Designing a minibinder for a Pseudoalteromonas HPt domain-containing protein

Target, the HPt domain-containing protein: MINQATFSQLQQDVGEQLAIQLLEVYLTESLELIKKLDIDSPQDVLEITAHSLKSSSRSYGALELASLCEKIEHQVKIGGVNAEVSTLITDVHAQSLVTFSHARELIDSTC

Starting binder: SPAFIRMLRRIIRFASREFGIDERELEEFVDKHLEGPEERELSPERVATIAKMLLRLLVRQAGRAGREGREAADERERFFREAARELSQ

In silico complex, binder last:
């Protein structure tokens, strides 16, 4: 889910129209990044992708998604791609469905 | 930081000239929220975050201005990605 307080603060900081344009960029980029969070991806791809999605998700208030990405980045760094990482990848994909659906809803509600 | 905001203004002006992006609205955003009386309302960390968000938007818009062909769009994307890296320093 997109944290309401975080997104409302962005709208206040940059204006409602620009905040929606920025959220659309986040959604578009994150839809591509989530595909790379795959158990069959190389370790360096998992680390880079998880780091990128973590950072952008925090900026837009997708805090649960960011937390899962942080766990993936950490676990891959210390133990490589293992069963724990596989579970986290399943969890991050499930959370992404909820989060990206909410982002789409926010974007469409201003049109 | 005044230096940070000056760099952001240069990037916005470059994007407006090279890609035809509406400079006025972006300049008004900077004047209203980052440098004017409202500069004191945003922390340096918040300014940096918003600048990175704006650079990502500009990279996308430069890539979509594909009337000039893929090579020109790729060159503009590279420019803004380099600028984003420098702001992350």
């Amino acid at each position: 889910m997109i944290n309401q307080a975080t997104f409302s603060q962005l709208q206040q900081d940059v204006g409602e129209q620009l905040a929606i344009q920025l959220l659309e960029v986040y959604l578009t980029e994150s839809l591509e990044l989530i595909k790379k969070l795959d158990i069959d991806s190389p370790q360096d791809v998992l680390e880079i992708t998880a780091h990128s999605l973590k950072s952008s998700s925090r900026s837009y208030g997708a805090l649960e998604l960011a937390s899962l990405c942080e766990k993936i980045e950490h676990q891959v760094k210390i133990g490589g791609v293992n069963a724990e990482v596989s579970t986290l990848i399943t969890d991050v994909h499930a959370q992404s469905l909820v989060t990206f659906s909410h982002a789409r809803e926010l974007i469409d509600s201003t049109c | 930081s005044p230096a940070f905001i000056r760099m952001l203004r240069r990037i916005i002006r470059f994007a407006s000239r090279e890609f035809g992006i509406d400079e006025r609205e972006l300049e008004e955003f900077v004047d209203k929220h980052l440098e004017g009386p409202e500069e004191r309302e945003l922390s340096p960390e918040r300014v940096a975050t918003i600048a990175k968000m704006l650079l990502r938007l500009l990279v996308r818009q430069a890539g979509r201005a594909g009337r000039e062909g893929r090579e020109a769009a790729d060159e503009r994307e590279r420019f803004f990605r380099e600028a984003a890296r420098e702001l992350s320093q």

Nothing here was measured: every structure and outcome comes from computational prediction.

1. The starting binder has no reliable pose, so its contacts are unknown. What happens when it takes V30A, P37V, T49E and D74I together? Prediction: the mutant ranks better and becomes the working design. Val37 packs against target Val14 and Glu49 hydrogen-bonds to target Ser59, while Ala30 and Ile74 make no lasting contact. Either new contact could help seat the binder, but no single mutation can be credited.

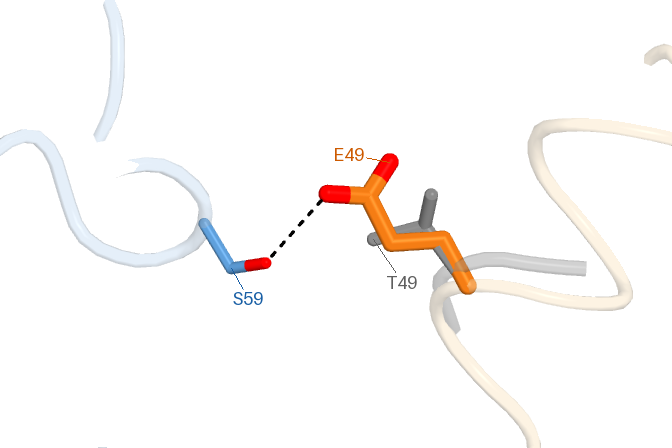
T49E beside target Ser59, with the old side chain gray, the new one orange and target residues blue. Throughout, dashed lines are the polar contacts of just the one model drawn; a bond that most other predictions lack is treated as absent in the text.

2. Binder Ala3, in the first helix, has no consistent contact with the target. Does A3L matter? Prediction: computed binding goes up, and the mutation is kept. Leu3 makes no regular contact either, and binder Leu57 loses its packing with target Gln21, so the contacts do not explain the gain.

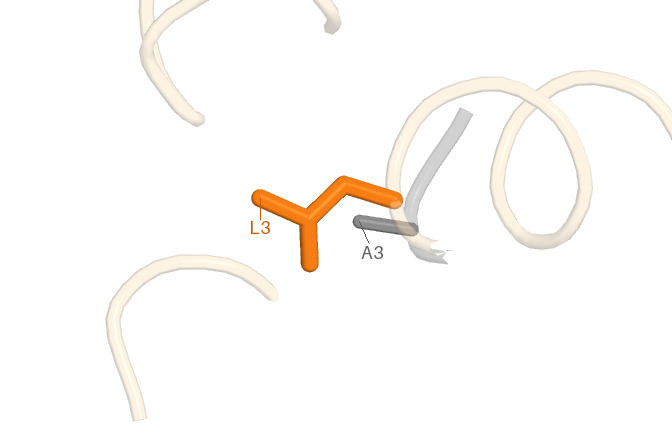
A3L, with the old binder overlaid on the new pose and no target residue close enough to draw.

3. Val37, in a binder loop, rests against target Val14. How does V37L fare? Prediction: the calculation favors it, and it joins the working design. Leu37 keeps the same partner, though binder Arg60 leaves target Val25. Leucine's longer reach may cover this hydrophobic spot more fully.

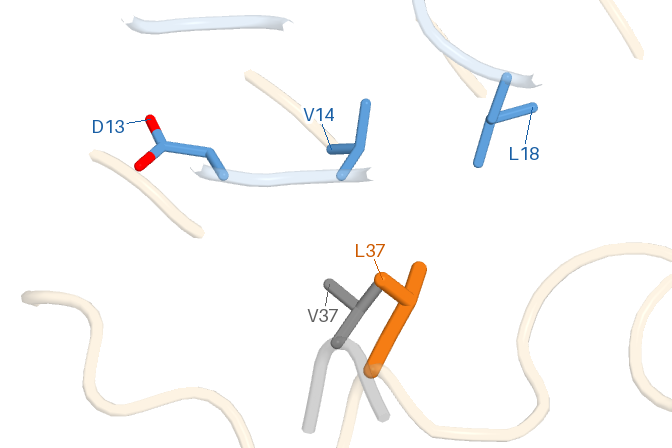
V37L with target Asp13, Val14 and Leu18.

4. The binder's loop residue Leu42 packs against target Asp13. What does L42M do? Prediction: the ranking is essentially unchanged, and Leu42 stays. Met42 also packs on Asp13, and added packing from binder Glu49 and Ile74 brings no net benefit. Two nonpolar side chains of similar size seem interchangeable here.

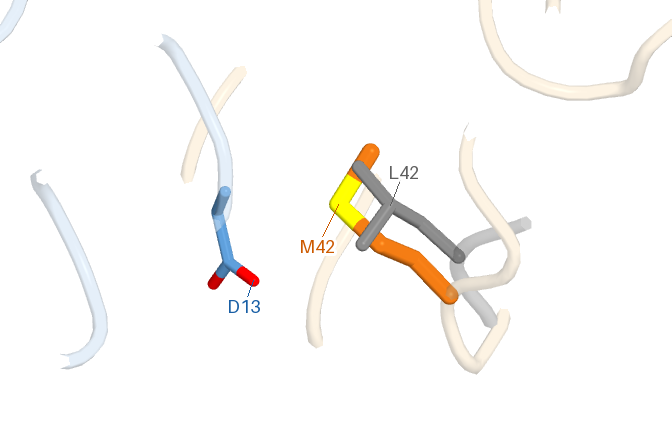
L42M beside target Asp13.

5. Glu35, in a binder loop, has no regular partner on the target. What follows from E35G, which removes its side chain? Prediction: computed binding holds level, and the mutation is not adopted. Gly35 has no partner either, suggesting that this side chain contributes little.

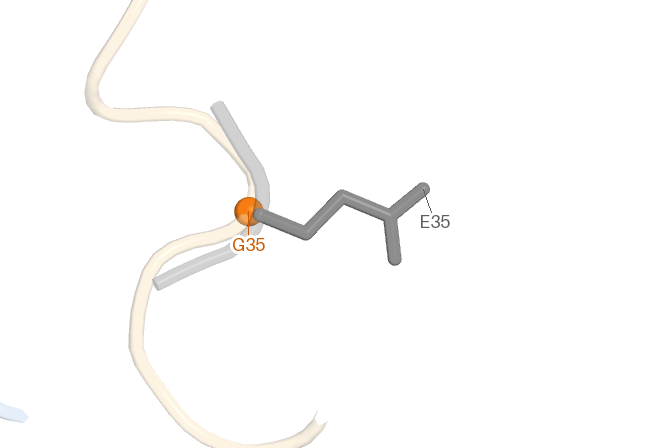
E35G, with no target residue close enough to draw.

6. Ala73, in the binder's fourth helix, makes no lasting target contact. What about the longer, polar side chain of A73Q? Prediction: the mutant ranks about the same, so the working design stands. Gln73 only grazes target Ile48 and Ser52, probably too lightly to matter.

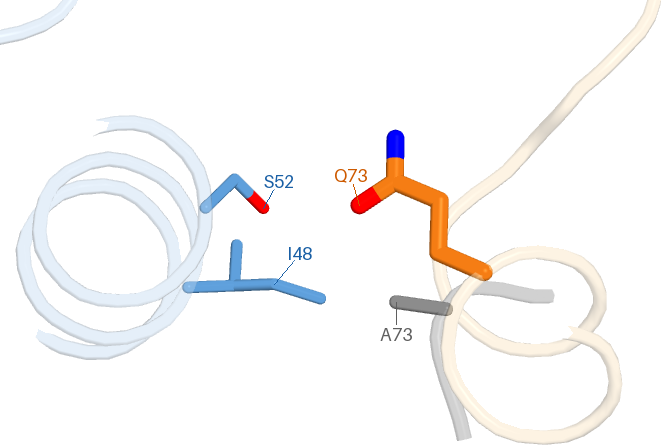
A73Q near target Ile48 and Ser52.

7. Binder Leu42 packs on target Asp13, Glu49 hydrogen-bonds to Ser59, Leu57 lies against Gln21, Leu22 and Val25, and Gly69 brushes Ile48. How do L42Q, E49D, L57H and G69N act together? Prediction: the mutant is expected to be a much weaker binder and is dropped. It has no reliable pose. Making two leucines polar may spoil their packing, and aspartate may fall short of Ser59, but these effects cannot be separated.

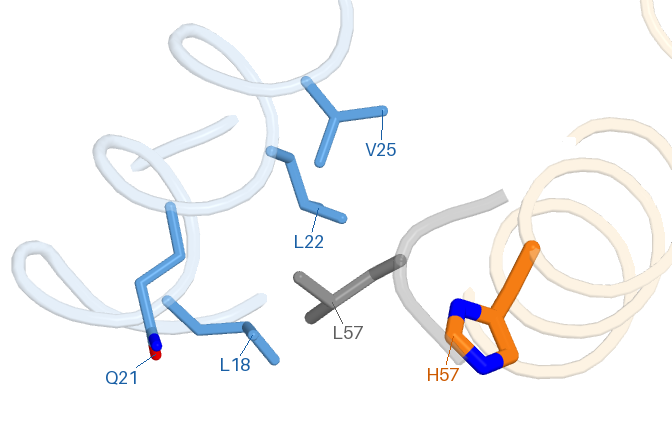
L57H overlaid on the earlier pose, with target Leu18, Gln21, Leu22 and Val25.

8. Binder Leu37 packs on target Val14, Arg40 lies against Asp13 and hydrogen-bonds to its backbone, Arg70 touches Ile48, and Glu68 has no steady partner. What comes of L37Q, R40K, E68L and R70K? Prediction: the mutant ranks worse and is set aside. Gln37 hydrogen-bonds to the Val14 backbone, Lys40 just skims Gln12 and Asp13, and neither Leu68 nor Lys70 holds a contact. Binder Leu42 also leaves Asp13. The looser packing around Asp13 and Val14 may outweigh binder Arg60's new contacts with target Glu29 and Glu32, though no mutation is isolated.

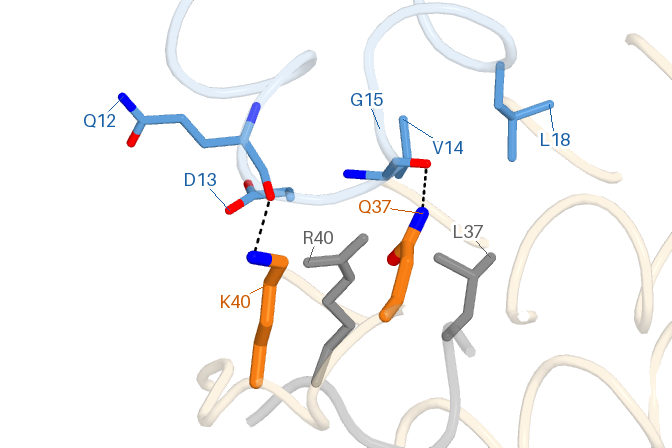
R40K and L37Q with target Gln12, Asp13, Val14, Gly15 and Leu18.

9. Leu57, in the binder's third helix, packs against target Gln21, Leu22 and Val25. What is the effect of L57W? Prediction: computed binding goes down sharply, and leucine stays. Trp57 keeps all three partners and adds a hydrogen bond to Gln21. Binder Arg60 regains target Val25, but His33 loses target Leu18. The bulky ring may disturb the neighboring fit, so an extra hydrogen bond need not mean an improvement.

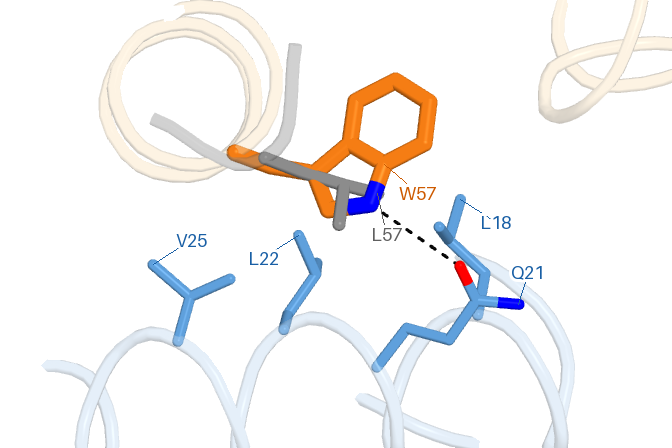
L57W among target Leu18, Gln21, Leu22 and Val25.

10. Arg46, in the same binder helix, forms a salt bridge with target Asp13. How does hydrophobic R46I compare? Prediction: it is strongly disfavored by the calculation and is discarded. The model can no longer place the binder with confidence. Isoleucine cannot pair with a carboxylate, which suggests that the salt bridge helps anchor the complex.

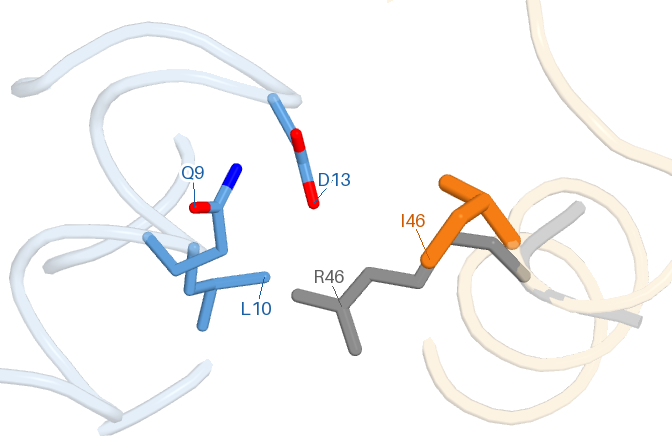
R46I overlaid on the earlier pose, with target Gln9, Leu10 and Asp13.

11. Binder Met53, also in the third helix, nestles among target Leu10, Leu22, Ser59 and Tyr60. What happens with another hydrophobic residue, in M53I? Prediction: the mutant ranks far worse, so methionine remains. No dependable pose emerges. Methionine's flexible, unbranched chain probably reaches into this site in a way that the shorter, β-branched isoleucine cannot.

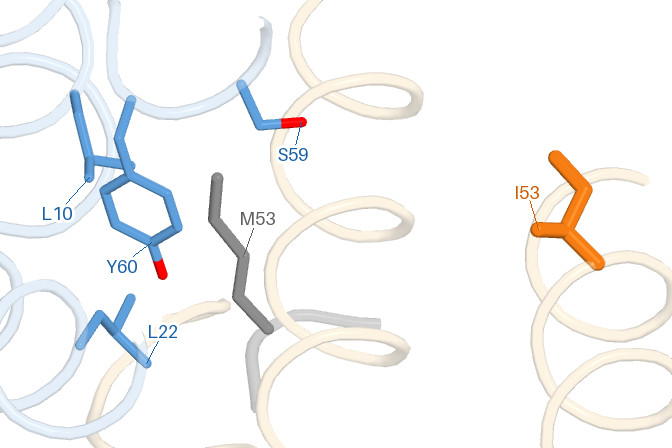
M53I overlaid on the earlier pose, with target Leu10, Leu22, Ser59 and Tyr60.

12. Binder Arg40 holds target Asp13 through packing and a backbone hydrogen bond, Glu49 bonds to Ser59, Ile50 packs on Val14, and Glu68 makes no regular contact. What do R40Y, E49D, I50F and E68M do together? Prediction: a much weaker binder is expected, and none is kept. The pose becomes uncertain. The aromatic rings may crowd Asp13 and Val14. E49D also appears in mutant 7, which makes it a suspect, but it is never tested alone.

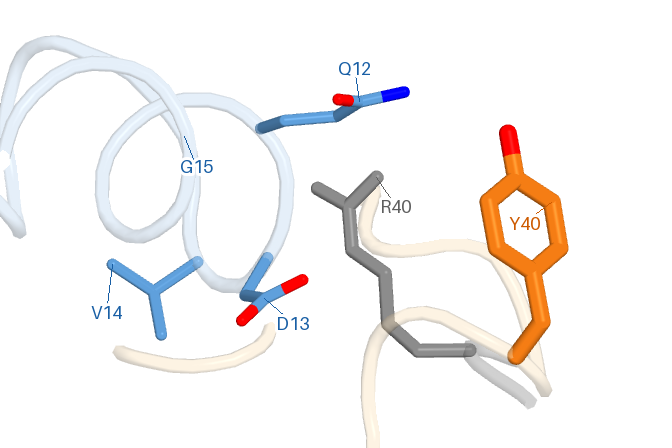
R40Y overlaid on the earlier pose, with target Gln12, Asp13, Val14 and Gly15.

13. Arg78, in a binder loop, makes no consistent target contact. Does reversing its charge with R78D change anything? Prediction: the calculation favors this mutant, which becomes the working design. Asp78 has no steady partner either, but binder Glu49 now packs on target Ser59, Arg56 hydrogen-bonds to Ser52, and Arg60 forms a salt bridge with Glu32. The benefit appears indirect, perhaps a shift in how the helices settle.

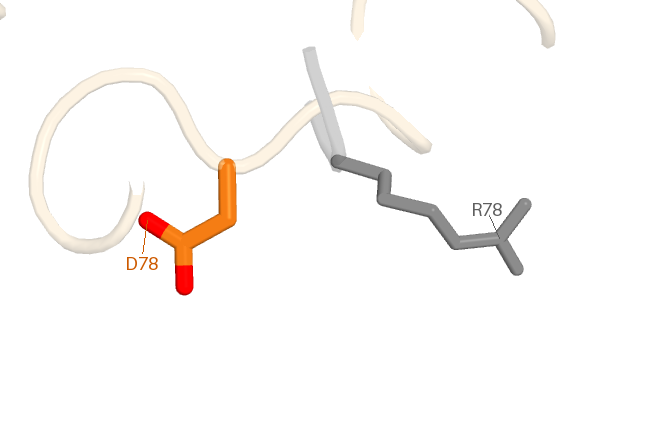
R78D, with no target residue close enough to draw.

14. Binder Arg46 still pairs with target Asp13. What does the polar but neutral R46N do? Prediction: computed binding goes down steeply, and arginine is retained. As with isoleucine, no reliable pose is found. Asparagine can donate hydrogen bonds, so the two results suggest that this position needs arginine's positive charge, its reach, or both.

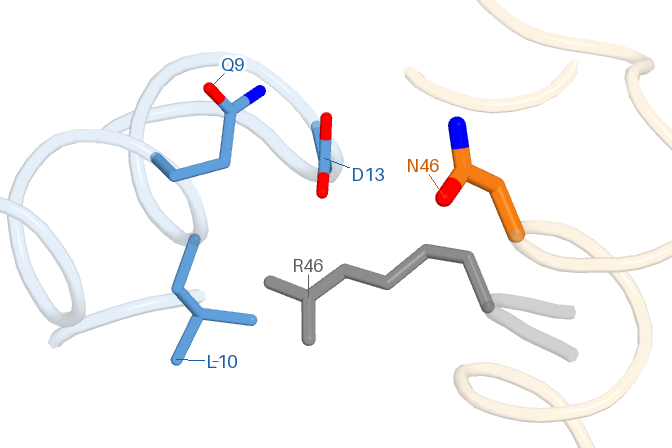
R46N overlaid on the earlier pose, with target Gln9, Leu10 and Asp13.

15. Binder Ile50 packs on target Val14, Arg56 pairs with Glu29 and hydrogen-bonds to Ser52, and Gly69 has no steady partner. Binder Glu75 lies against target Ile48, His51 and Ser52, hydrogen-bonding to the last. How do I50L, R56Q, G69D and E75A fare? Prediction: the mutant ranks much worse and is not carried forward. Leu50 keeps Val14, but Gln56 only brushes Val25 and Glu29, and Asp69 and Ala75 hold no contact. Binder Arg70 also loses its salt bridge to Glu29, and Glu71 leaves target Glu29 and Leu33. The unraveling of this polar network is a plausible cause, though the blame cannot be divided.

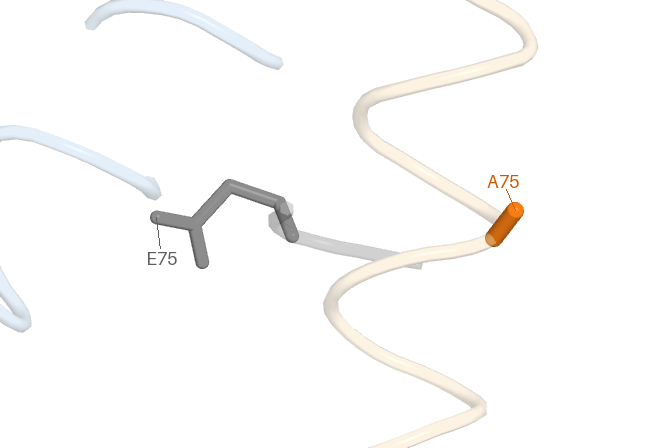
E75A, with the old binder overlaid on the new pose and no target residue close enough to draw.

16. Glu71, in the binder's fourth helix, packs on target Leu33 and hydrogen-bonds to Ser52, while sitting near the like-charged Glu29. What does E71K do? Prediction: the mutant is expected to be a weaker binder, so glutamate stays. Lys71 finds no lasting partner, and three other binder contacts go: Glu49's packing on Ser59, Arg56's bond to Ser52 and Arg70's bridge to Glu29. Glutamate's place in this network seems worth more than relief of the charge repulsion.

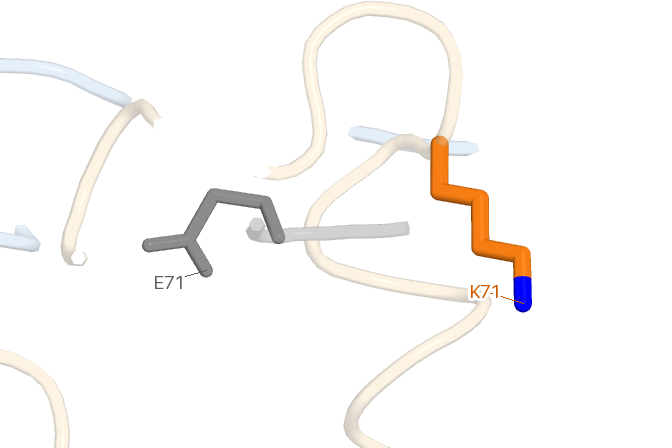
E71K, with the old binder overlaid on the new pose and no target residue close enough to draw.

The best design overall is mutant 13, which carries A3L, V30A, P37L, T49E, D74I and R78D. It ranks far better than the start, and its interface is predicted with confidence.

Final binder: SPLFIRMLRRIIRFASREFGIDERELEEFADKHLEGLEERELSPERVAEIAKMLLRLLVRQAGRAGREGREAAIEREDFFREAARELSQ

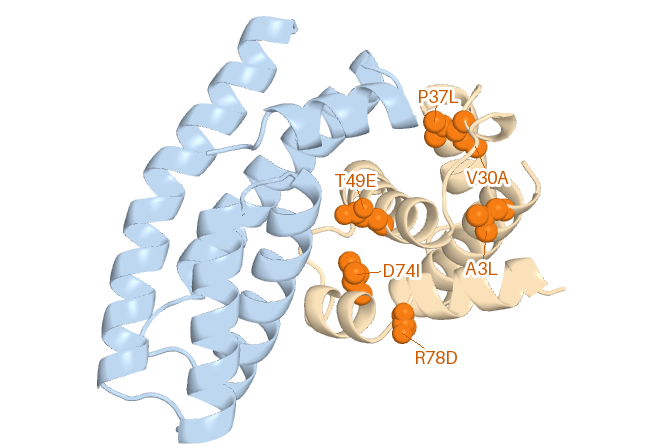
The final complex, with the target pale blue, the binder pale orange and side chains that differ from the start as orange spheres.

The predictions favor an interface centered on the binder's third helix, with closely fitted nonpolar side chains: flexible Met53 among target Leu10, Leu22, Ser59 and Tyr60, Leu57 on Leu22 and Val25, and Leu37 and Ile50 on Val14. At target Asp13, they favor long, positive Arg46, accompanied by Arg40 and either leucine or methionine at binder position 42.

Polar contacts complete the modelled interface. Binder Arg56, Arg60 and Arg70 meet target Glu29, with Arg60 also reaching Glu32, while Glu71 and Glu75 bond to Ser52, Glu49 to Ser59, Lys52 to Ser55 and His33 to Gln21. Most of these are not tested singly. Away from the contacts, binder Leu3 and Asp78 are favored for less clear reasons.

The calculations argue against neutral replacements for binder Arg46, β-branched isoleucine at 53, bulky tryptophan at 57, and lysine at 71, even beside an acidic target residue.